The binder, an antibody Fv, covered a surface formed by a helix, a short strand and the neighbouring loops of a Microbacteriaceae methyltransferase, possibly a single domain of that protein. All structures and binding outcomes described here came from computation, and none was measured. Residues are numbered sequentially along each chain, not by an antibody convention.

Target sequence: MMDNTGTWVAVGPAGAVGSIRRASDGFHVELYGRRGRGGTYPSLETAKGAVHAALGPLADRPEFRAH

Starting design: VH: QVQLQQSGAELARPGASVKLSCKASGYTLTNQEIQWLKQRPGQGLEWIGAINIKTGTTKFTQKFKDKATLTADKSSTTAYMQLSSLASEDSAVYYCARDAEDVPGLAYWGQGTTLTVSS VL: QAVVTQESALTTSPGETVTLTCRSSTGSVTGGHDANWVQEKPDHLFTGLIGGTILRAPGVPARFSGSLIGDKAALIITGAQTEDEAIYFCALFIDNTYVFGGGTKLTVL

The predicted pose of the binder on its target:
């Protein structure tokens, strides 16, 4: 298993709304408060887009902060 | 079990207004978004807009921002769409839809409300 | 203005695997487009099948799956059944709204 070298936190107006974790099989998305909406995406940019889309049409694109 | 029950068919004259309803049941609607769609024969589906029932926040496509008004009644978990200045191109079936807890987008649909605008 | 394009019609047989595709005029379809697949059956009966590009809605049969294939979103029906004869719409999340394709009429013979 390859080392897991990256995590990003998605930050909305009221705080953290989700995270993205790099793993050997892709980028794993987790949404705070709606954990079933996670998924594994082939790139960071597609994972970031998936986080935004999962928040719905009324939400602005969150900021993503590397950790 | 999530259910969206829409109001009955409407017949209206050009220039009038109608108010369509969509009652959500089967869950607590805190922070819930209801989305509205239009289907005309041969025109496919168009996304109109969305409303958060709890906050009243709305968003529309440019095409519908001056045609549709979205409101909600949090106590009855009902979303409303008012269509104004009706014209023949407003004749369509209108749907409400919403996401599932674990699936974003358009998992659950109401049965549709047919609006006929006749001169 | 983004245009979402689907096959206008496809024919399959019971038991076969069929793939429906969904393309955006703005470029490759990604997870950020939150592809949704919706089934329309007679008398305006709409059912959401897939959201988040890959996530099956509750109660949807396992033969339905969503994916990204090349630059498109795809709905895959593995082992099509006669009751799958319907119109399938793709919707892509673009500029905080959903843009629908024209729908694919699937015939199961």
């Amino acid at each position: 298993m390859m080392d897991n070298t990256g995590t990003w936190v998605a930050v909305g107006p009221a705080g953290a709304v989700g995270s993205i974790r790099r793993a050997s099989d892709g980028f794993h998305v987790e949404l705070y408060g709606r954990r079933g909406r996670g998924g594994t995406y082939p790139s960071l940019e597609t994972a970031k887009g998936a986080v935004h889309a999962a928040l719905g049409p009324l939400a602005d694109r969150p900021e993503f902060r590397a950790h | 079990q999530v259910q969206l029950q829409q109001s009955g068919a409407e017949l209206a004259r050009p220039g009038a207004s109608v108010k369509l309803s969509c009652k959500a049941s089967g869950y607590t609607l805190t922070n819930q978004e209801i989305q509205w769609l239009k289907q005309r024969p041969g025109q496919g589906l168009e996304w109109i807009g969305a409303i958060n029932i709890k906050t009243g926040t709305t968003k529309f496509t440019q095409k519908f921002k001056d045609k549709a008004t979205l409101t909600a009644d949090k106590s009855s978990t009902t979303a409303y769409m008012q269509l104004s200045s009706l014209a023949s191109e407003d004749s369509a079936v209108y749907y409400c839809a919403r996401d599932a807890e674990d699936v974003p987008g358009l998992a659950y649909w109401g049965q549709g409300t047919t609006l006929t605008v006749s001169s | 203005q983004a245009v979402v394009t689907q096959e206008s019609a496809l024919t399959t047989s019971p038991g076969e695997t069929v793939t429906l595709t969904c393309r955006s005029s703005t470029g490759s379809v990604t997870g950020g487009h939150d592809a949704n697949w919706v089934q329309e059956k007679p008398d305006h009966l709409f059912t959401g099948l897939i959201g988040g590009t890959i996530l099956r809605a509750p109660g949807v049969p396992a033969r339905f799956s969503g994916s990204l294939i090349g630059d498109k979103a795809a709905l895959i029906i593995t082992g099509a059944q006669t009751e799958d004869e319907a119109i399938y719409f793709c919707a892509l999340f673009i500029d905080n709204t959903y843009v629908f394709g024209g729908g694919t009429k699937l015939t199961v013979l």

## Trial 1: CDR-H1 and CDR-L1

Heavy-chain N31→D/E33→D was combined with light-chain D34→A. In the starting design, these residues respectively grazed target R34, lay against target L58 and pressed on target A53.

The modelled interface improved greatly, and the variant became the running best. The backbone of heavy-chain D31 hydrogen-bonded to target R34, and heavy-chain D33 kept its contact. Light-chain A34 only brushed the helix, while light-chain F93 and N96 both gained target H52. Removing a carboxylate from beside a nonpolar alanine may have helped, although no replacement was tested alone.

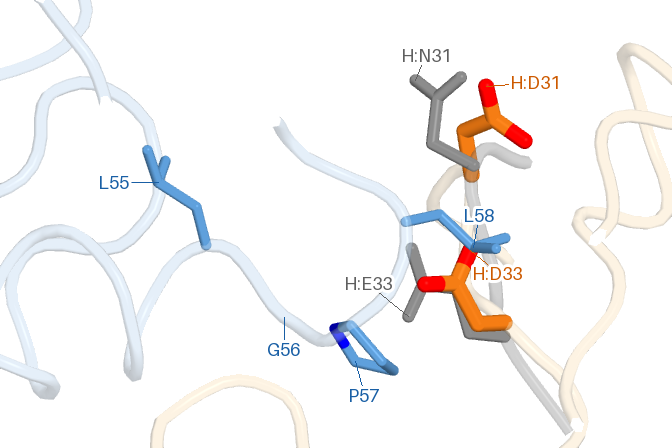
Heavy-chain E33→D/N31→D near target L55 to L58, with old side chains in gray, new ones in orange and target residues in blue. Only one of the repeated predictions is pictured each time, with dashes for its possible hydrogen bonds; the text goes by what most predictions agree on, which may be fewer bonds.

## Trial 2: An aromatic at heavy-chain 33

Heavy-chain D33→Y/V103→I came with light-chain I54→D. The aspartate had rested on target L58, and the other two had skimmed target R37 and G39, respectively.

This variant ranked worse. The tyrosine still met target L58, but neither of the other new residues held a steady contact. The ring apparently added little, and a charge may have suited the target strand less than isoleucine did.

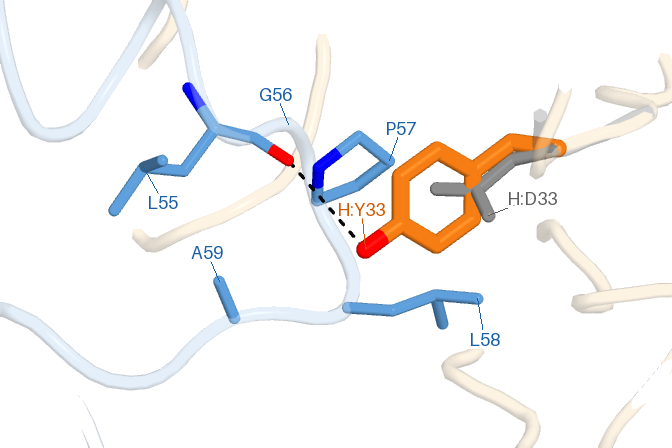
Heavy-chain D33→Y beside target L55 to A59.

## Trial 3: A branched residue in CDR-L3

Heavy-chain V103→Y accompanied light-chain F93→I. The valine had scarcely reached target R37, whereas the phenylalanine had spanned target H52, A53, G56 and P57.

Predicted affinity fell. The pose shifted, the isoleucine retained only target G56, and the tyrosine found no steady partner. A branched side chain probably could not cover the end of the helix as a flat ring did.

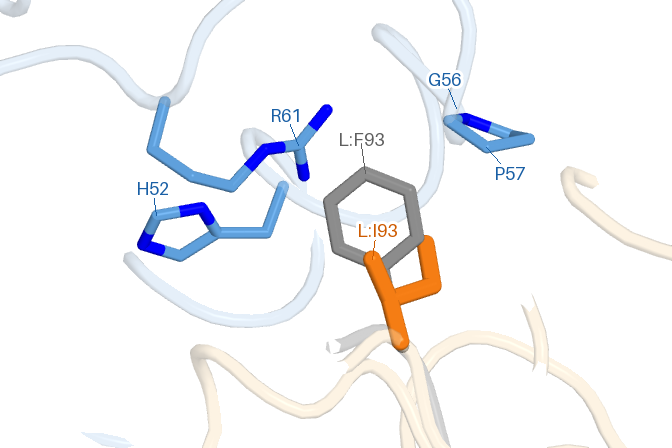
Light-chain F93→I near target H52, G56 and P57, with the old binder laid onto the new pose.

## Trial 4: Two methionines

Heavy-chain T57→M altered a residue at the edge of target L58, and light-chain F93→M again replaced the ring over the helix end.

The modelled interface deteriorated. Heavy-chain M57 packed against target L58, but light-chain M93 kept only target A53 and P57, and CDR-H3 lost a salt bridge and backbone hydrogen bonds to target R37. Flexible hydrophobic bulk seemed a poor substitute for the ring.

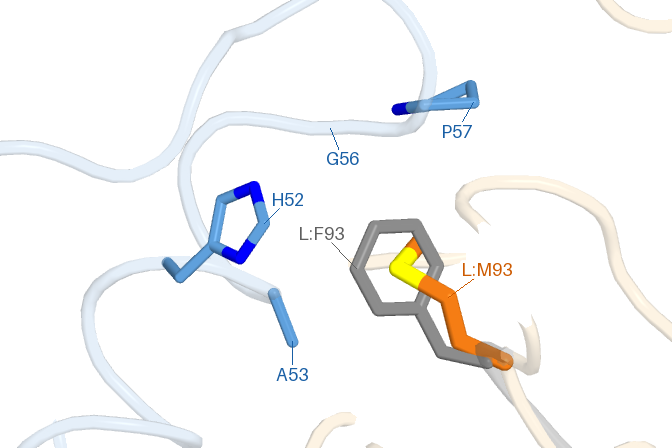
Light-chain F93→M among target H52, A53, G56 and P57.

## Trial 5: The CDR-H3 aspartates

Heavy-chain D99→E/D102→T was paired with light-chain G31→Y. The first aspartate had formed salt bridges with target R34 and R37, the second had hydrogen-bonded to the backbone of target G36, and the glycine had lightly touched target Y41, T46 and A50.

The ranking hardly moved, so the running best stood. Glutamate preserved both salt bridges, threonine lost the hydrogen bond, and tyrosine lay against target Y41, P42 and T46. Gain and loss may have cancelled.

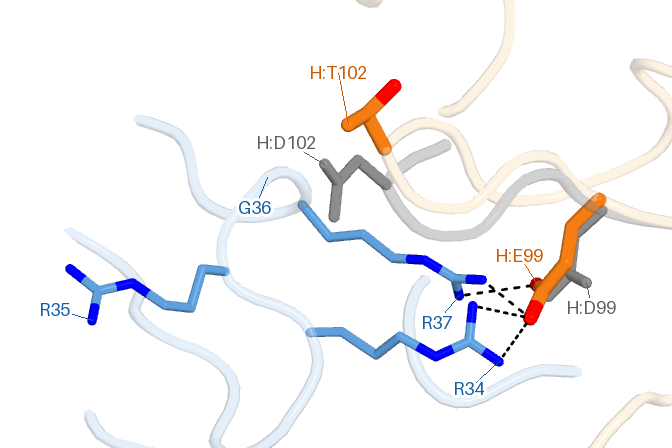
Heavy-chain D99→E/D102→T along target R34 to R37.

## Trial 6: Two added carboxylates

Heavy-chain N52→D joined light-chain A34→D/L55→I. The asparagine and alanine had just reached target L58 and A53, respectively, and the leucine had leaned on target R37.

Predicted affinity fell sharply. Light-chain D34 pressed on target A53 and the isoleucine still met target R37, but CDR-H3 lost its salt bridge and backbone hydrogen bonds to that arginine. Placing charges beside nonpolar residues may have been costly.

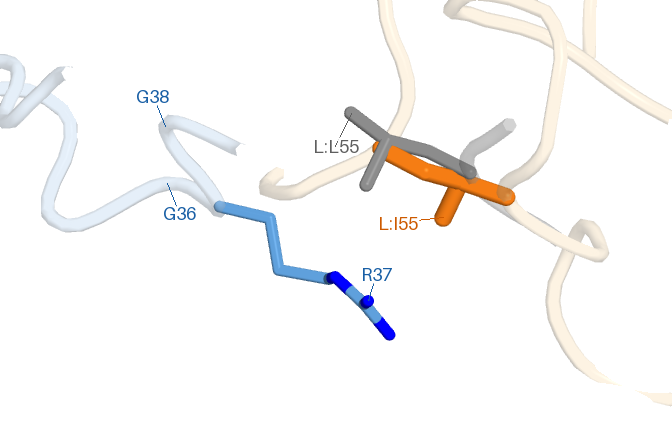
Light-chain L55→I beside target G36, R37 and G38.

## Trial 7: Redistributing CDR-H3 charge

Heavy-chain D99→N/E101→D was made with light-chain H33→Q. The aspartate had bridged target R34 and R37, the glutamate's backbone had bonded to target R37, and the histidine had no steady contact.

The variant ranked better and became the running best. Heavy-chain N99 gave up both salt bridges, the backbone of heavy-chain D101 bonded to target R34, and the glutamine stayed out of contact. Heavy-chain Q35 and A50 gained target P57, and heavy-chain T57 settled against target L58. This closer nonpolar packing may have outweighed the lost ion pairs.

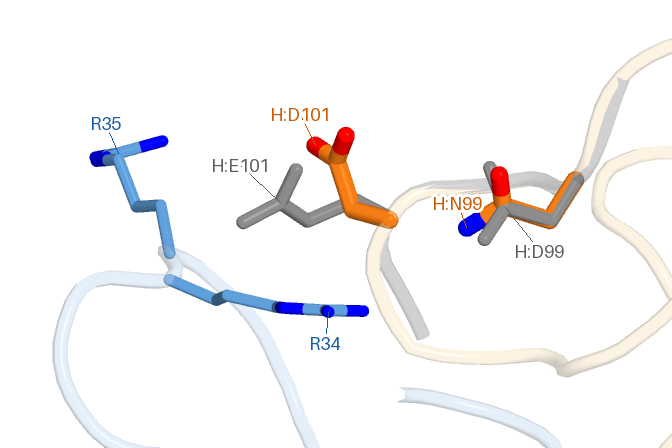
Heavy-chain E101→D/D99→N near target R34 and R35, with the old binder laid onto the new pose.

## Trial 8: A cation at heavy-chain 33

Heavy-chain D33→R/T58→I was combined with light-chain L55→M. The aspartate now lay on target P57 and L58, the threonine grazed target L58, and the leucine rested on target G39 and Y41.

The modelled interface deteriorated severely. Arginine bonded to the backbone of target L55 but left target P57, isoleucine stayed marginal, and methionine merely brushed target G38. Lost packing and a positive charge near the target's arginines were both plausible causes.

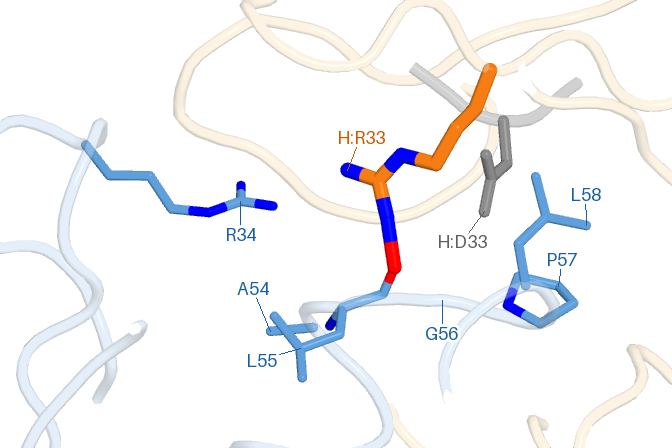
Heavy-chain D33→R near target R34 and A54 to L58.

## Trial 9: Two lysines

Heavy-chain Q35→K/N52→S accompanied light-chain N96→K. The heavy-chain residues had packed on target P57 and skimmed target L58, respectively. Light-chain N96 had contacted target P57 and hydrogen-bonded to target H52 and the backbone of target P57 and A59.

The design ranked far worse. Light-chain K96 gained a salt bridge with target D60 but lost all those hydrogen bonds, and heavy-chain packing on the target loop loosened. One ion pair probably could not replace the bonds made by a short amide.

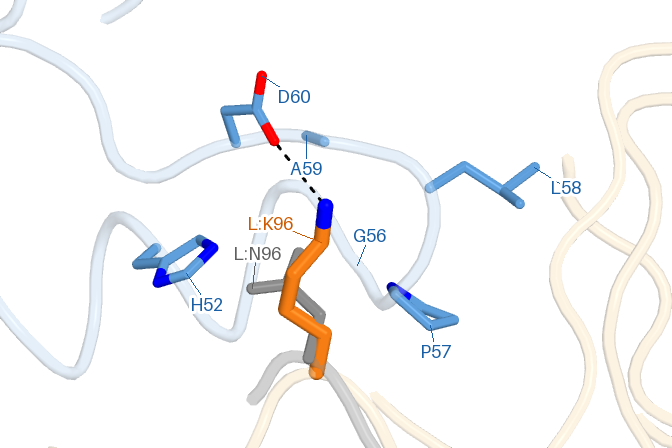
Light-chain N96→K near target H52 and G56 to D60.

## Trial 10: Larger side chains in both chains

Heavy-chain N99→Y came with light-chain G31→N/L55→F. The asparagine had grazed target R34, the glycine had skirted the target helix, and the leucine had covered target G39 and Y41.

A large fall in predicted affinity followed. Tyrosine reached target A53, A54 and G56, the new asparagine met target Y41, and phenylalanine moved to target R37. However, heavy-chain A50, T57 and D101 lost their contacts, suggesting that the added bulk displaced neighbouring loops.

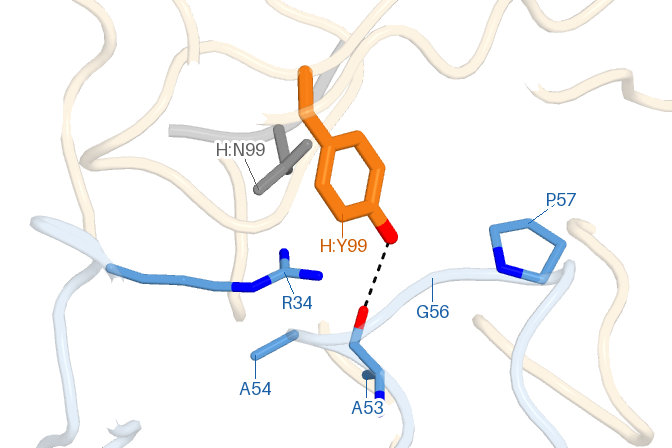
Heavy-chain N99→Y among target R34, A53, A54, G56 and P57.

## Trial 11: Tryptophan and glutamine

Heavy-chain D33→W/D102→Q replaced one aspartate lying on target P57 and L58, and another lying on target G36 and R37 and bonded to the latter's backbone.

The variant ranked much worse. Its pose was too uncertain for contacts to be read, so crowding and loss of negative charge remained only possible explanations.

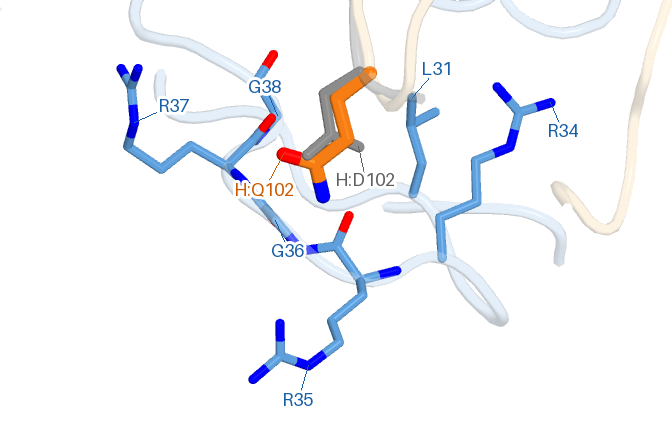
Heavy-chain D102→Q near target R34 to G38, with the variant laid onto the earlier design's pose.

## Trial 12: The same aspartates and a CDR-L2 glycine

Heavy-chain D33→V/D102→W removed the same two aspartates, alongside light-chain G52→Y. The glycine had lightly touched target Y41, T46 and A50.

The modelled interface deteriorated markedly, and the pose shifted. Tyrosine lodged among target L31, G38, A50 and A54, tryptophan met target R35, and valine kept only target L58. Heavy-chain Q35 and A50 lost target P57, so the new rings seemed to gain contacts at the expense of the existing fit.

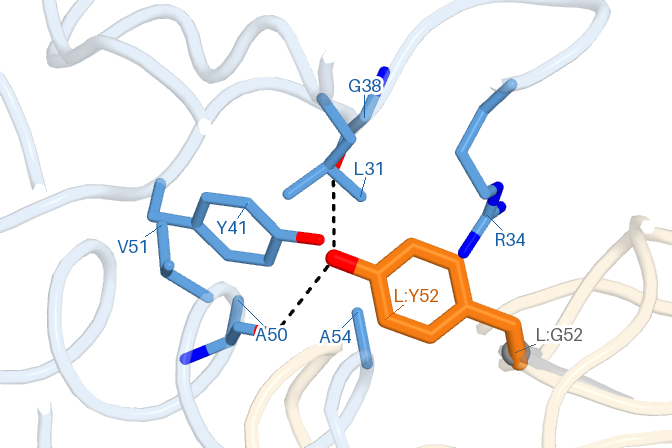
Light-chain G52→Y among target L31, G38, Y41, A50 and A54, with the old binder laid onto the new pose.

## Trial 13: Two threonines

Heavy-chain T57→D and light-chain T30→G replaced residues that had, respectively, rested on target L58 and brushed target E45.

Predicted affinity rose, making this the running best. Both new residues touched the target only lightly. Elsewhere, heavy-chain D102 formed a salt bridge with target R37, the backbone of light-chain G52 bonded to target Y41, and light-chain I54 gained target G39. The benefit was probably indirect, perhaps because glycine let the light chain settle closer.

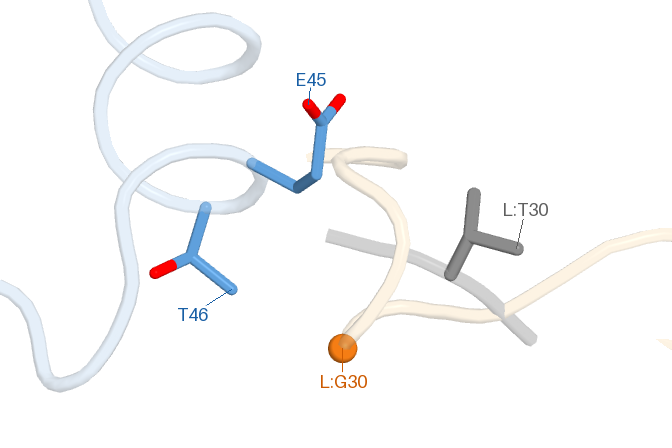
Light-chain T30→G beside target E45 and T46.

## Trial 14: CDR-L2

Light-chain G52→Y/I54→Q/L55→D altered the glycine bonded to target Y41, the isoleucine on target G39 and Y41, and the leucine, now on target R37.

The ranking was far worse. Tyrosine again lodged against target L31 and the helix, and glutamine had no steady contact. Light-chain D55 gained a salt bridge with target R37 as heavy-chain D102 lost its own. The loop had apparently given up its fit to the strand for no net gain in ion pairs.

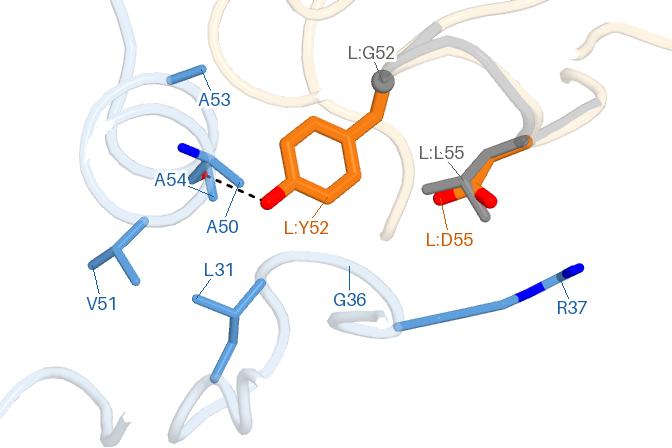
Light-chain G52→Y/L55→D near target L31, R37, A50 and A54, with the old binder laid onto the new pose.

## Trial 15: Revisiting earlier residues

Heavy-chain D33→E joined light-chain A34→D/L55→I. The aspartate had lain on target L58, the alanine had skimmed target G49 and A53, and the leucine had leaned on target R37.

Predicted affinity was essentially unchanged, and the running best was kept. Glutamate retained target L58, light-chain D34 met target A53, and the isoleucine made only faint contacts. Because the same light-chain pair appeared in trial 6, that earlier decline may have reflected heavy-chain N52→D or the different background.

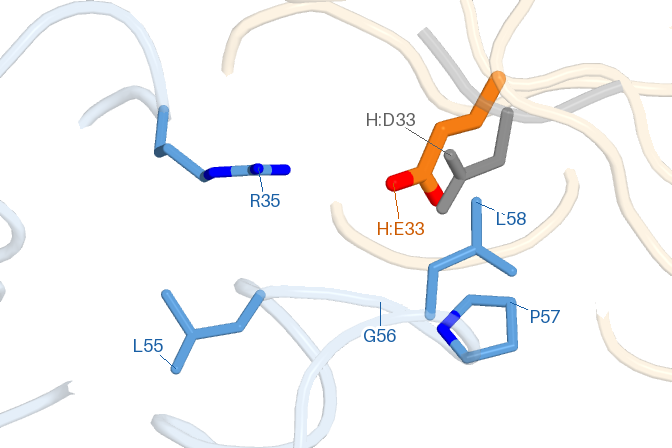
Heavy-chain D33→E near target R35 and L55 to L58.

## Trial 16: Two charges and a valine

Heavy-chain N52→R was combined with light-chain G30→D/F93→V. The asparagine had grazed target L58, the glycine had skirted target S43, E45 and T46, and the phenylalanine had covered the helix end.

The modelled interface deteriorated greatly. Arginine bonded to the backbone of target L55, but valine held no steady contact, aspartate sat against the like-charged target E45, and CDR-L2 lost several contacts. Loss of the ring and charge repulsion may both have contributed.

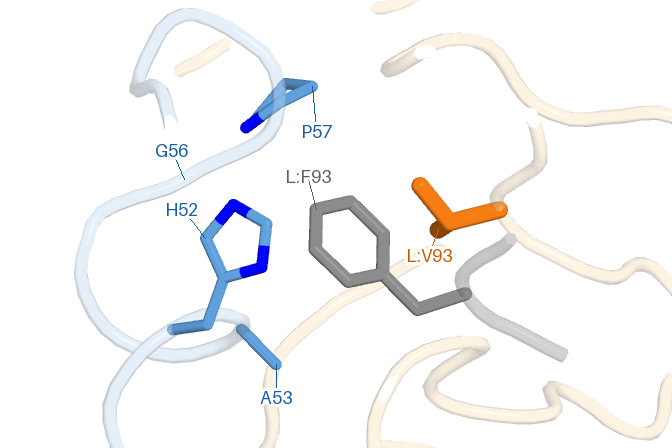
Light-chain F93→V near target H52, A53, G56 and P57.

## The resulting design

The design from trial 13 was the overall best, ranking far better than the start, with a confidently predicted interface. It carried heavy-chain N31→D/E33→D/T57→D/D99→N/E101→D and light-chain T30→G/H33→Q/D34→A.

Final sequence: VH: QVQLQQSGAELARPGASVKLSCKASGYTLTDQDIQWLKQRPGQGLEWIGAINIKTGDTKFTQKFKDKATLTADKSSTTAYMQLSSLASEDSAVYYCARNADDVPGLAYWGQGTTLTVSS VL: QAVVTQESALTTSPGETVTLTCRSSTGSVGGGQAANWVQEKPDHLFTGLIGGTILRAPGVPARFSGSLIGDKAALIITGAQTEDEAIYFCALFIDNTYVFGGGTKLTVL

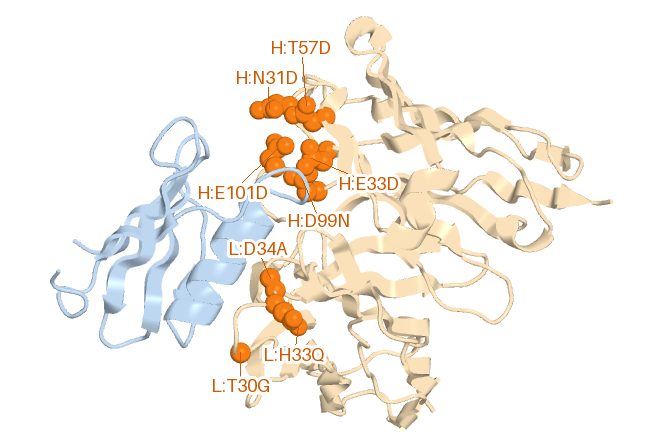
The whole final complex, with the target in pale blue, the binder in pale orange and side chains that differ from the start as orange spheres.

The predictions favored close coverage of target H52 to A59, although grouped replacements left individual effects uncertain. Light-chain F93 supplied a flat ring over the helix end, and light-chain N96 a short amide for hydrogen bonding. Heavy-chain W47 and A50 met target P57, while an acidic residue at heavy-chain 33 lay beside target L58. On the other flank, target R37 was held by the carboxylate of heavy-chain D102 and the hydrophobic light-chain L55, and the strand by light-chain G52 and I54.

The predictions disfavored variants with aliphatic residues at light-chain 93, tyrosine at light-chain 52, bulky or nonpolar residues at heavy-chain 33, or new cations facing the loop around target P57. New salt bridges and larger side chains brought no predicted benefit when they disturbed this existing fit.